# OmpA family protein from Flavobacterium sp.: mutation review of a nanobody binder

Target, an OmpA family protein (possibly one domain of it): MLRKISILFILICGVELSAQEQISFYFDSNKFELNKKETNKLNQWILTNNNNKIVAIHGFTDEDGTTGFNDTLARKRVDFVYGIVKDQIKIRDDFKTLSFGEKFQQSANKAENRKVTVYY
Starting binder, a nanobody: EVQLVESGGGLVQPGGSLRLSCAASGYEEVPGTEGWYRQAPGKGREFVAAINEPWIPFYADSVKGRFTISRDNSKNTVYLQMNSLRAEDTAVYYCAAMQLPQQSVAYWGQGTQVTVSS

Folding the sequences together gives this model.
């Protein structure tokens, strides 16, 4: 029947399209600006990616602190990174920034959750 | 009014697969972020996977490479394909949705049990 049409080849291509490029920048505890090391990383990324378009920026915190504090902190982190990139890299028309605060703890290591991820 | 209904949980052997579904109804606008959390006995609820408009998936490190989140926009349904299941994946899995912009009240499903056991 459709085993050849289950030619999930199309689905495989679809999966490849959902494999978004991303880069993360990490923050010290309770800071919404990048330290010098991470700022240098961001600036270098900008120089090597000026022909790309930014699709989204997501902000996160670790779980320390209140939910309200972490929601604000995540937003400030996103705004900081966006403020640096918005005039240097093209932004897609459907671009969105989101701040998730502590809602999505991706790593057991708290430092790895204090991040902003840029999707391009 | 908003309802999130999970299905697809069950008992499966280690190495097996399950596909969870979260059918949503009652949205006035499709939420910007939908996802899955899980809670194992004696533990807090932990993040598993989420998908964010324009449908970018992201995962907890513990499930990356084994689980795949996806969305069928025509059915307002979010899926979690779970492969290579391990005993540590045993938990109640909860569907969750967050409205945009930020800090909207999350909607939770009732949960579906996943048990990975010989």
């Amino acid at each position: 029947m459709l085993r050849k049409i289950s030619i999930l080849f199309i689905l495989i291509c679809g999966v490849e399209l959902s494999a978004q490029e991303q880069i993360s920048f990490y923050f010290d505890s309770n800071k919404f600006e990048l330290n010098k090391k991470e700022t240098n990383k961001l600036n270098q990324w900008i120089l090597t990616n000026n022909n790309n378009k930014i699709v989204a920026i997501h902000g996160f915190t670790d779980e320390d602190g209140t939910t309200g504090f972490n929601d604000t902190l995540a937003r400030k982190r996103v705004d900081f990174v966006y403020g640096i990139v918005k005039d240097q890299i093209k932004i897609r028309d459907d671009f969105k920034t989101l701040s998730f605060g502590e809602k999505f703890q991706q790593s057991a290591n708290k430092a790895e959750n204090r991040k902003v991820t840029v999707y391009y | 009014e908003v309802q999130l209904v999970e299905s697809g949980g069950g008992l499966v052997q280690p190495g097996g697969s399950l596909r969870l579904s979260c059918a949503a109804s009652g949205y006035e606008e499709v939420p910007g972020t939908e996802g899955w959390y899980r809670q194992a006995p004696g533990k807090g609820r932990e993040f598993v996977a989420a998908i964010n408009e324009p449908w970018i998936p992201f995962y907890a490190d513990s499930v990356k490479g084994r689980f795949t989140i996806s969305r069928d926009n025509s059915k307002n349904t979010v899926y979690l394909q779970m492969n290579s299941l391990r005993a540590e994946d045993t938990a109640v899995y909860y569907c969750a949705a967050m409205q945009l912009p930020q800090q909207s009240v999350a909607y939770w499903g009732q949960g579906t049990q996943v048990t990975v056991s010989s």

Both chains are numbered sequentially as shown, so the nanobody numbers do not follow an antibody scheme.

The site on the target combines a greasy strand surface with a more polar rim. V55, H58, F60, L98 and Y119 lie in strands, with K96 among them. The neighboring loops supply F100, K103, F104, Q105 and Q106, while D71 sits in a helix close by. The surface therefore offers aromatic and aliphatic side chains to pack against, and lysines that could pair with acids.

The structures and the outcomes alike are computed, not measured: the effect of each mutation was judged by comparing how a structure prediction model scored the interfaces. Whether any of these designs binds in reality is unknown. The starting nanobody, the first parent, had no reliably placed binding mode, so its contacts could not be read.

## Mutant 1: A50Y and Q103D

A50 is in CDR2 and Q103 in CDR3. The first mutation swapped a tiny side chain for a large aromatic one; the second replaced a neutral amide with an acid. Neither old residue had a readable contact in the parent.

The pair was predicted to be deleterious, and the parent was kept. The mutant had no dependable placement either, so the contacts do not explain the result.

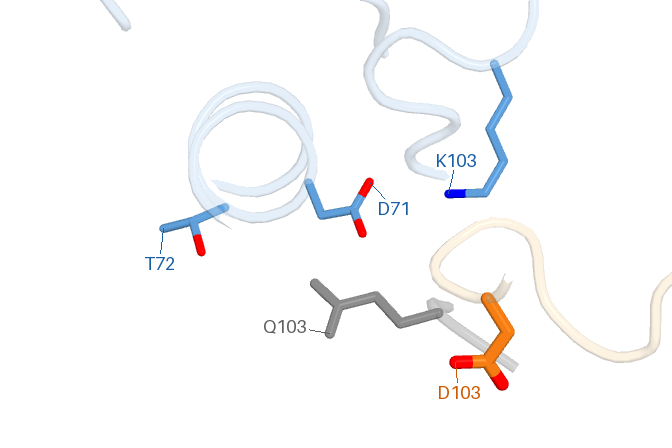
Close-up of Q103D, with the old side chain in gray, the new one in orange and target residues D71, T72 and K103 in blue. Only one of the repeated predictions is pictured each time, with dashes for its possible hydrogen bonds; only those that persist from model to model count as bonds in the text.

## Mutant 2: P54L and Y59D

Both mutations fell in CDR2. P54L put a flexible aliphatic side chain in place of a rigid proline, and Y59D exchanged an aromatic residue for a small acid. The parent still offered no contacts to compare.

Predicted binding was much stronger, and this mutant became the parent. The model now placed the nanobody with confidence. L54 packed against target V55 and Y119, whereas D59 made only marginal contact with Q106. Leucine probably suits that greasy pair, but the two mutations were not separated.

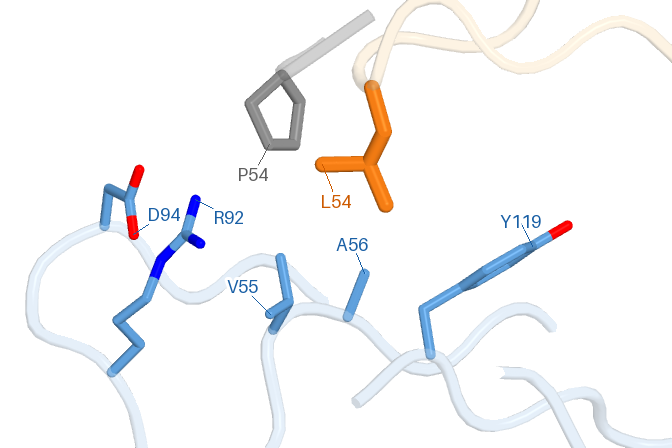
Close-up of P54L with target residues V55, A56, R92, D94 and Y119.

## Mutant 3: F58N and D59K

These neighboring CDR2 mutations replaced an aromatic ring with a small polar amide and reversed a charge. In the parent, F58 packed against target F104 and Q106, and D59 just brushed Q106.

The double mutant was predicted to be strongly deleterious, so the parent stayed. Its placement was no longer reliable. Loss of the F58 ring from beside F104 is a likely contributor, though D59K may have added to the damage.

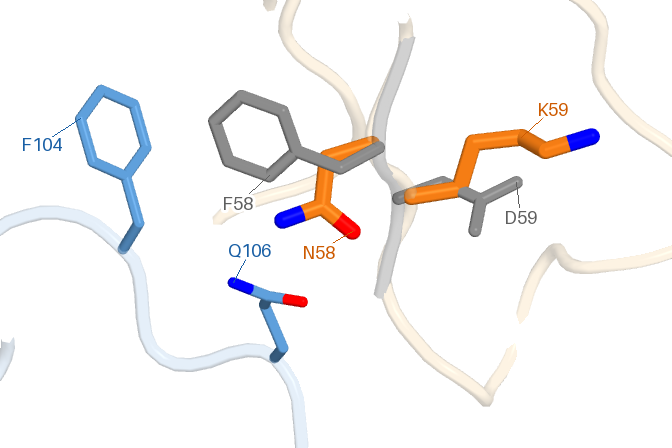
Close-up of F58N and D59K, laid onto the parent's pose, with target residues F104 and Q106.

## Mutant 4: E53T and D59Y

E53 and D59 are both in CDR2. E53 hydrogen-bonded to target H58 and packed against L98; D59 had only its slight contact with Q106. The mutations introduced a short, uncharged threonine and brought back the tyrosine of the starting design.

Predicted binding was much weaker, and the parent was retained. No trustworthy pose remained. Threonine is shorter than glutamate and carries no charge, which may have cost the contacts at H58 and L98, but the effect of D59Y cannot be separated out.

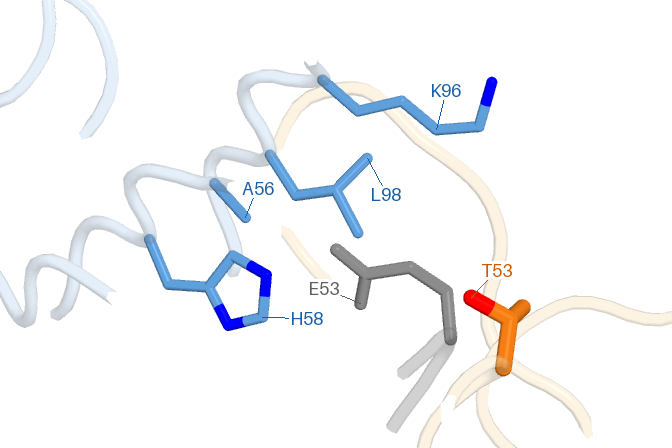
Close-up of E53T, laid onto the parent's pose, with target residues A56, H58, K96 and L98.

## Mutant 5: N52D and S104T

N52, in CDR2, packed against target H58 and hydrogen-bonded to Y119. S104, in CDR3, lightly touched D71 and K103. N52D added a negative charge at nearly constant size, and S104T added a methyl group.

This combination was predicted to be strongly beneficial and became the new parent. D52 hydrogen-bonded to H58 and packed against H58 and L98, while T104 packed against K103. Nearby, E53 gave up its hydrogen bond to H58 and formed a salt bridge with K96, and L54 moved from V55 and Y119 to K96. The new acid may suit H58, but credit belongs to the pair.

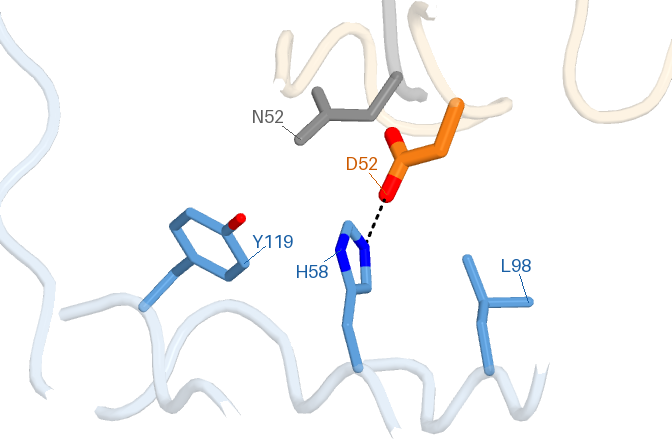
Close-up of N52D with target residues H58, L98 and Y119.

## Mutant 6: I56S and V105Y

I56, in CDR2, packed against target Y119. V105, in CDR3, had little more than a glancing contact with K103. One mutation replaced an aliphatic side chain with a small polar one, and the other introduced a bulky aromatic.

The result was a large predicted loss of binding, and the parent was unchanged. The pose could not be trusted. Serine offers much less greasy surface to Y119 than isoleucine, a plausible part of the problem, but V105Y was changed at the same time.

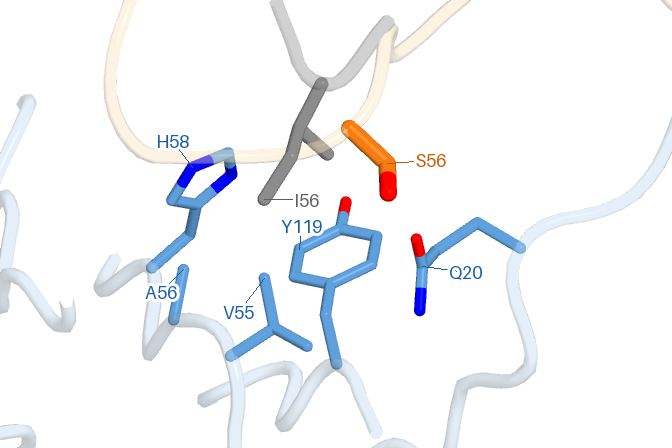
Close-up of I56S, laid onto the parent's pose, with target residues Q20, V55, A56, H58 and Y119.

## Mutant 7: L54P, I56P and D59E

All three mutations were in CDR2. L54 packed against target K96, I56 against Y119, and D59 grazed Q106. Two aliphatic residues became prolines, while D59E kept the charge and lengthened the side chain.

The triple mutant was predicted to be strongly deleterious and was not carried forward. It had no dependable binding mode. Proline restricts the backbone and has a smaller side chain than leucine or isoleucine, so the two prolines may have disturbed the loop; their separate effects are unknown.

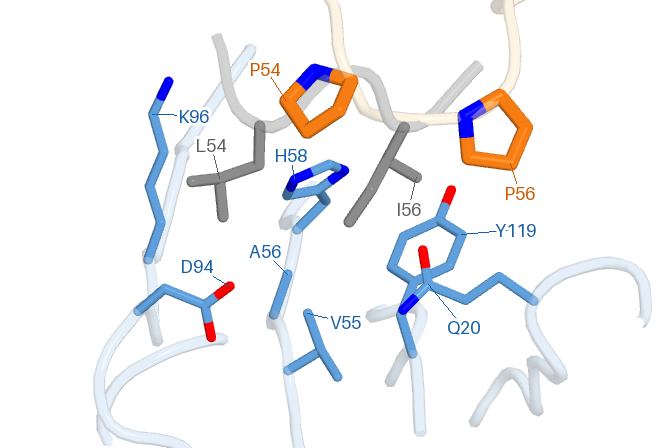
Close-up of L54P and I56P with target residues Q20, V55, A56, H58, D94, K96 and Y119.

## Mutant 8: D52G and T104P

D52, in CDR2, hydrogen-bonded to target H58 and packed against H58 and L98. T104, in CDR3, packed against K103. D52G removed the side chain altogether, and T104P put a rigid residue in the other loop.

Predicted binding was much weaker, leaving the parent in place. Confidence in the pose was lost. Glycine has no side chain with which to replace the aspartate's contacts, a likely cost, although T104P could also have contributed.

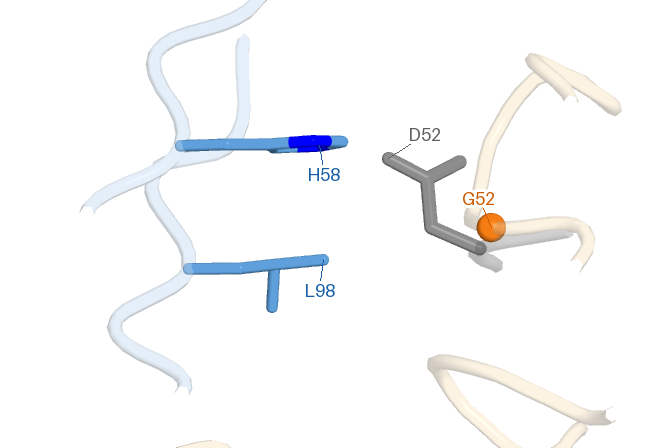
Close-up of D52G with target residues H58 and L98.

## Mutant 9: F58D and Q103M

F58, in CDR2, now packed against four target residues: H58, F60, F100 and F104. Q103, in CDR3, packed against F100. The mutations replaced the aromatic ring with an acid and the amide with a greasier side chain.

The pair was predicted to be strongly deleterious, and the parent stood. No reliable pose was left. An aspartate is poorly matched to a pocket containing three phenylalanines, which probably mattered; what Q103M did alone is unresolved.

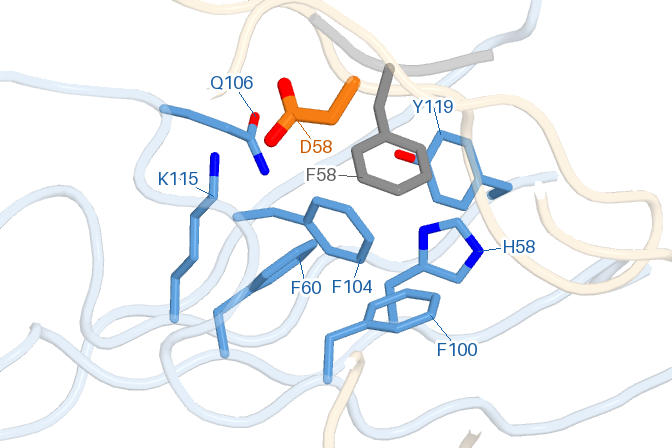
Close-up of F58D, laid onto the parent's pose, with target residues H58, F60, F100, F104, Q106, K115 and Y119.

## Mutant 10: V105A and A106I

These adjacent CDR3 mutations trimmed one side chain and enlarged the next. V105 barely reached target K103, and A106 had no lasting contact with the target.

Predicted binding was stronger, and this mutant became the parent. A105 made no stable contact, whereas I106 packed against K103. The larger aliphatic side chain may have covered the carbon chain of that lysine, but V105A came with it and the two were never tested apart.

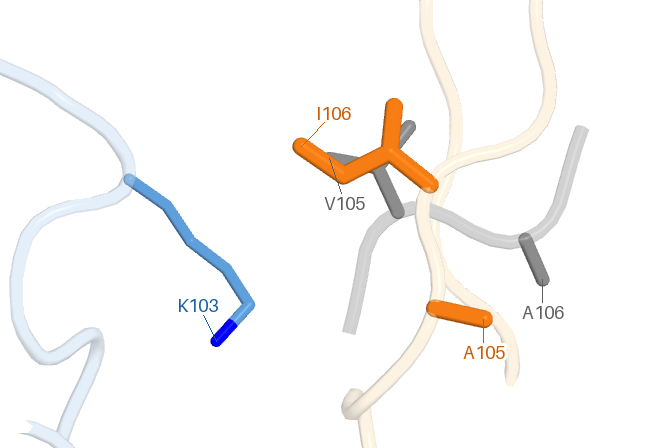
Close-up of V105A and A106I with target residue K103.

## Mutant 11: F58M, M98I and I106R

F58, in CDR2, packed against target H58, F60, F100 and F104. In CDR3, M98 packed against F100, K103 and F104, and I106 against K103. The mutations exchanged the ring for a flexible chain, methionine for a branched residue, and isoleucine for a positive charge.

A large predicted loss followed, so the parent was kept. M58 still reached all four of F58's partners, I98 retained only F104, and R106 placed its charge near that of K103. D52 also stopped packing against H58. Repulsion between R106 and K103 is a reasonable suspect, but not an isolated cause.

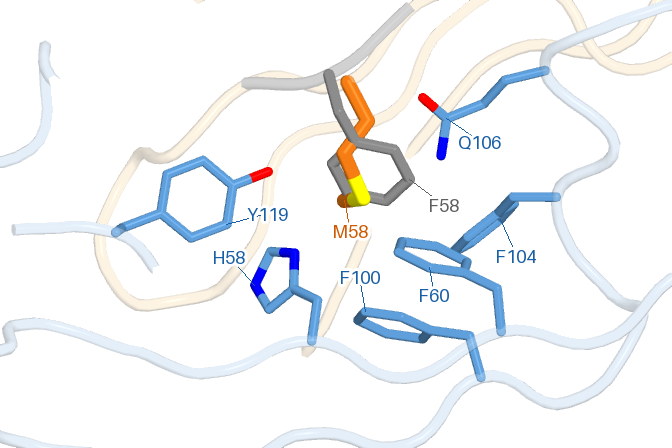
Close-up of F58M with target residues H58, F60, F100, F104, Q106 and Y119.

## Mutant 12: L54I, M98V and T104Q

L54, in CDR2, packed against target K96. In CDR3, M98 packed against F100, K103 and F104, while T104 had only a faint contact with K103. The first two mutations changed the shape of aliphatic or greasy side chains; the third supplied a longer, polar amide.

The triple mutant was predicted to be beneficial and became the parent. I54 touched V55 as well as K96. V98 kept K103 and F104 but lost F100, which L100 now contacted along with L98. Q104 packed against D71 and hydrogen-bonded to K103 through both its side chain and its backbone. The Y37 side chain switched its hydrogen bond from the backbone of K103 to that of F104. Glutamine's polar reach may have helped, but the gain belongs to all three mutations.

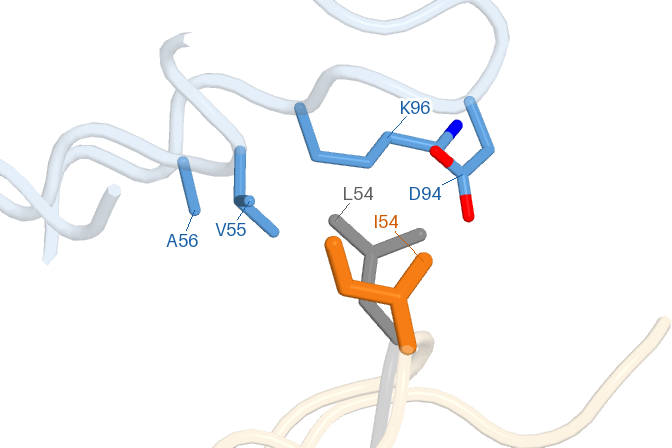
Close-up of L54I with target residues V55, A56, D94 and K96.

## Mutant 13: E53T and V98I

E53, in CDR2, formed a salt bridge with target K96. V98, in CDR3, packed against K103 and F104. The mutations removed the acid and added one carbon to the valine.

This pair was predicted to be deleterious, and the parent remained. T53 only skimmed K96 and L98, while I98 kept both of valine's partners. I54 lost V55, L100 lost L98, and Y37's hydrogen bond returned to the backbone of K103. Loss of the charge pairing with K96 is the simplest partial explanation.

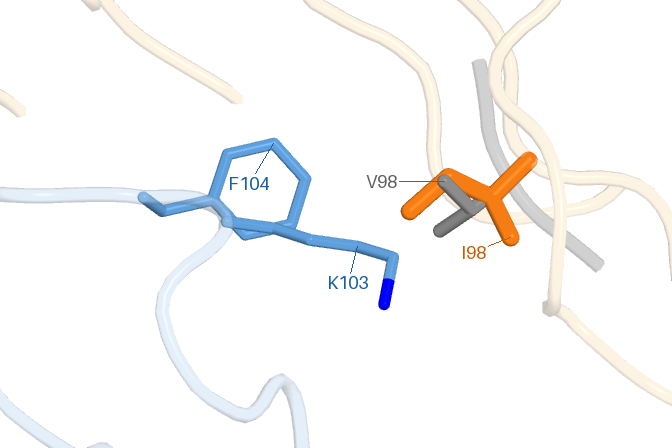
Close-up of V98I with target residues K103 and F104.

## Mutant 14: Q104I and I106R

Both positions are in CDR3. Q104 packed against target D71 and hydrogen-bonded to K103, and I106 packed against K103. One mutation replaced a polar side chain with an aliphatic one; the other did nearly the reverse and added a positive charge.

Predicted binding was much weaker, so the parent was retained. I104 had no stable contact, and R106 scarcely touched K103. I54 also lost V55, and V98 lost F104. Isoleucine's side chain cannot hydrogen-bond, and arginine has the same charge as K103; either could have hurt.

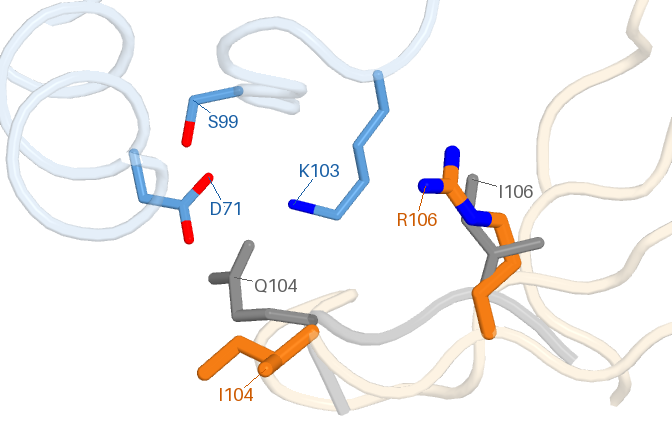
Close-up of Q104I and I106R with target residues D71, S99 and K103.

## Mutant 15: E53H and I54W

In CDR2, E53 held its salt bridge with target K96, and I54 packed against V55 and K96. The mutations replaced the acid with histidine and the compact aliphatic residue with a large aromatic one.

The double mutant was predicted to be strongly deleterious and was dropped. H53 found no lasting partner. W54 contacted K96 and L98 but not V55, and L100 lost both L98 and F100. Losing the acid opposite K96 is a likely cost, and tryptophan's bulk may be another.

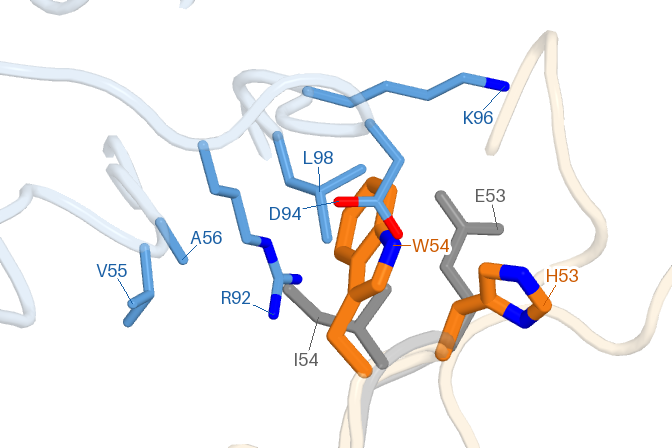
Close-up of E53H and I54W with target residues V55, A56, R92, D94, K96 and L98.

## Mutant 16: E53V, I54V and P57I

All three mutations were in CDR2. E53 paired with target K96, I54 packed against V55 and K96, and P57 was only marginally in touch with Y119. The replacements were all branched aliphatic residues.

Predicted binding was weaker, and the parent was unchanged. V53 and V54 both packed against K96, but the salt bridge and the V55 contact were gone. The backbone of I57 hydrogen-bonded to Q20, and F58 gained Q106, while V98 lost K103 and L100 lost F100. Valine can cover K96 but cannot balance its charge, which may account for part of the loss.

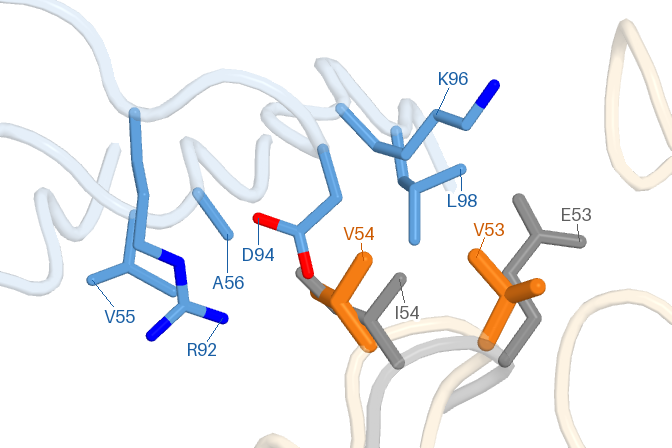
Close-up of E53V and I54V with target residues V55, A56, R92, D94, K96 and L98.

## Mutant 17: D52L and L100R

D52, in CDR2, hydrogen-bonded to target H58 and packed against H58 and L98. L100, in CDR3, packed against L98 and F100. One mutation replaced an acid with a greasy side chain, and the other did the opposite with a positive charge.

The pair was predicted to be strongly deleterious, so the parent stayed. The nanobody shifted on the target. L52 packed against H58, F100 and F104, and E53 turned from K96 to H58. R100 kept L98 but lost F100 and sat near K96, where like charges probably worked against it.

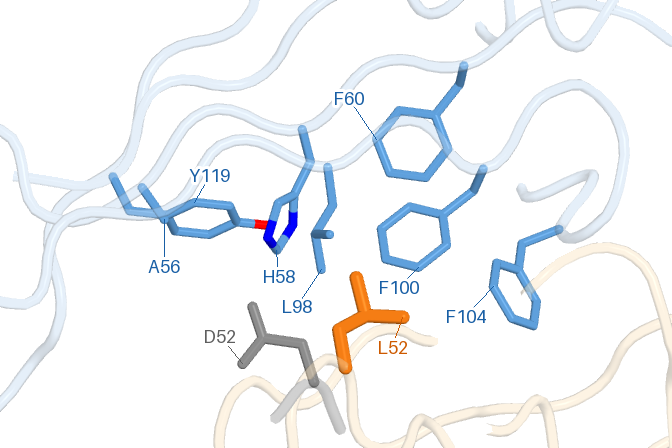
Close-up of D52L with target residues A56, H58, F60, L98, F100, F104 and Y119.

## Mutant 18: T33I and A50L

T33, in CDR1, packed against target F100 and F104, and A50, in CDR2, packed against F104. Both mutations added aliphatic bulk.

Predicted binding was much weaker, and the parent was kept. The model no longer gave a dependable pose. The space beside F104 may be too tight for larger side chains, but with no readable contacts this remains a guess.

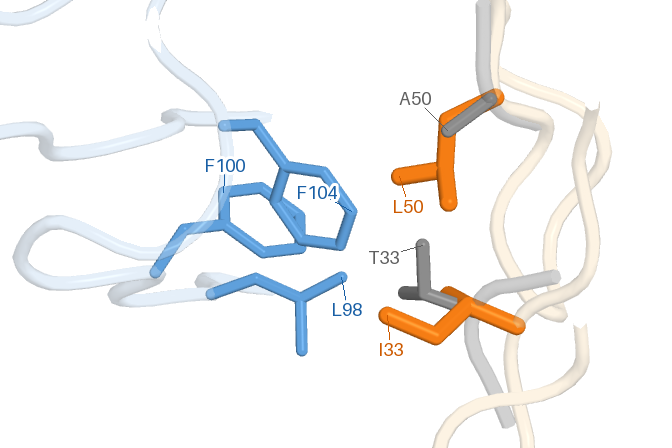
Close-up of T33I and A50L with target residues L98, F100 and F104.

## The final design

The overall best was mutant 12, which was predicted to bind far more strongly than the starting nanobody. It carried P54I, Y59D, N52D, M98V, S104Q, V105A and A106I.

Final binder: EVQLVESGGGLVQPGGSLRLSCAASGYEEVPGTEGWYRQAPGKGREFVAAIDEIWIPFDADSVKGRFTISRDNSKNTVYLQMNSLRAEDTAVYYCAAVQLPQQQAIYWGQGTQVTVSS

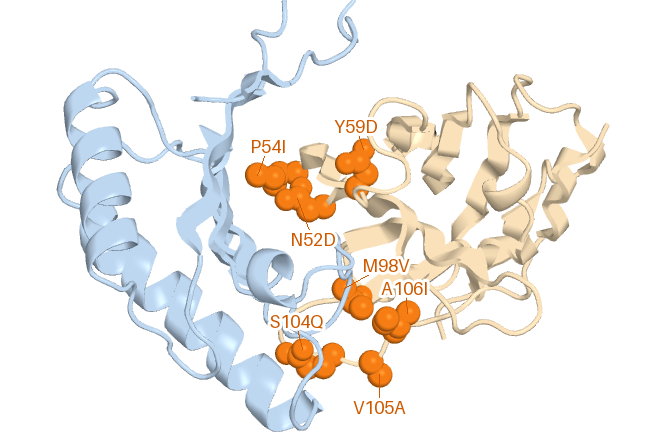
The whole final complex, with the target in pale blue, the binder in pale orange, and the side chains that differ from the start as orange spheres.

## What this target wants from a binder

The predictions favored a CDR2 that combines acids with greasy side chains. At 52, aspartate hydrogen-bonded to target H58; glycine and leucine each appeared in much weaker mutants. At 53, glutamate paired with K96, and every mutant that replaced it, with threonine, histidine or valine, was predicted to be worse. Position 54 favored a medium-sized aliphatic residue, with isoleucine in the best design. Proline, tryptophan and valine there all came with losses, though always alongside other mutations.

Isoleucine at 56 packed against V55 and Y119, and serine and proline were both linked to losses. Phenylalanine at 58 sat among H58, F60, F100 and F104. Asparagine and aspartate look like poor substitutes, and even methionine, which kept the same contacts, belonged to a losing mutant. Small residues at 33 and 50 are the safer choice beside F104.

In CDR3, the predictions favored valine at 98, leucine at 100, glutamine at 104 and isoleucine at 106. Together these covered L98, F100, K103 and F104 and reached D71. Positive charge at 100 or 106 is best avoided, since it would face K96 or K103. The framework helped too: the Y37 side chain hydrogen-bonded to the backbone of F104, and F47 packed against F104, Q105 and Q106.

Some doubt remains throughout, because every mutant changed at least two positions. The roles of D59 and A105 are the least clear, as neither made a firm contact. Testing single mutations at those two positions, and at 54, 98 and 104, would show which changes carry the predicted gains.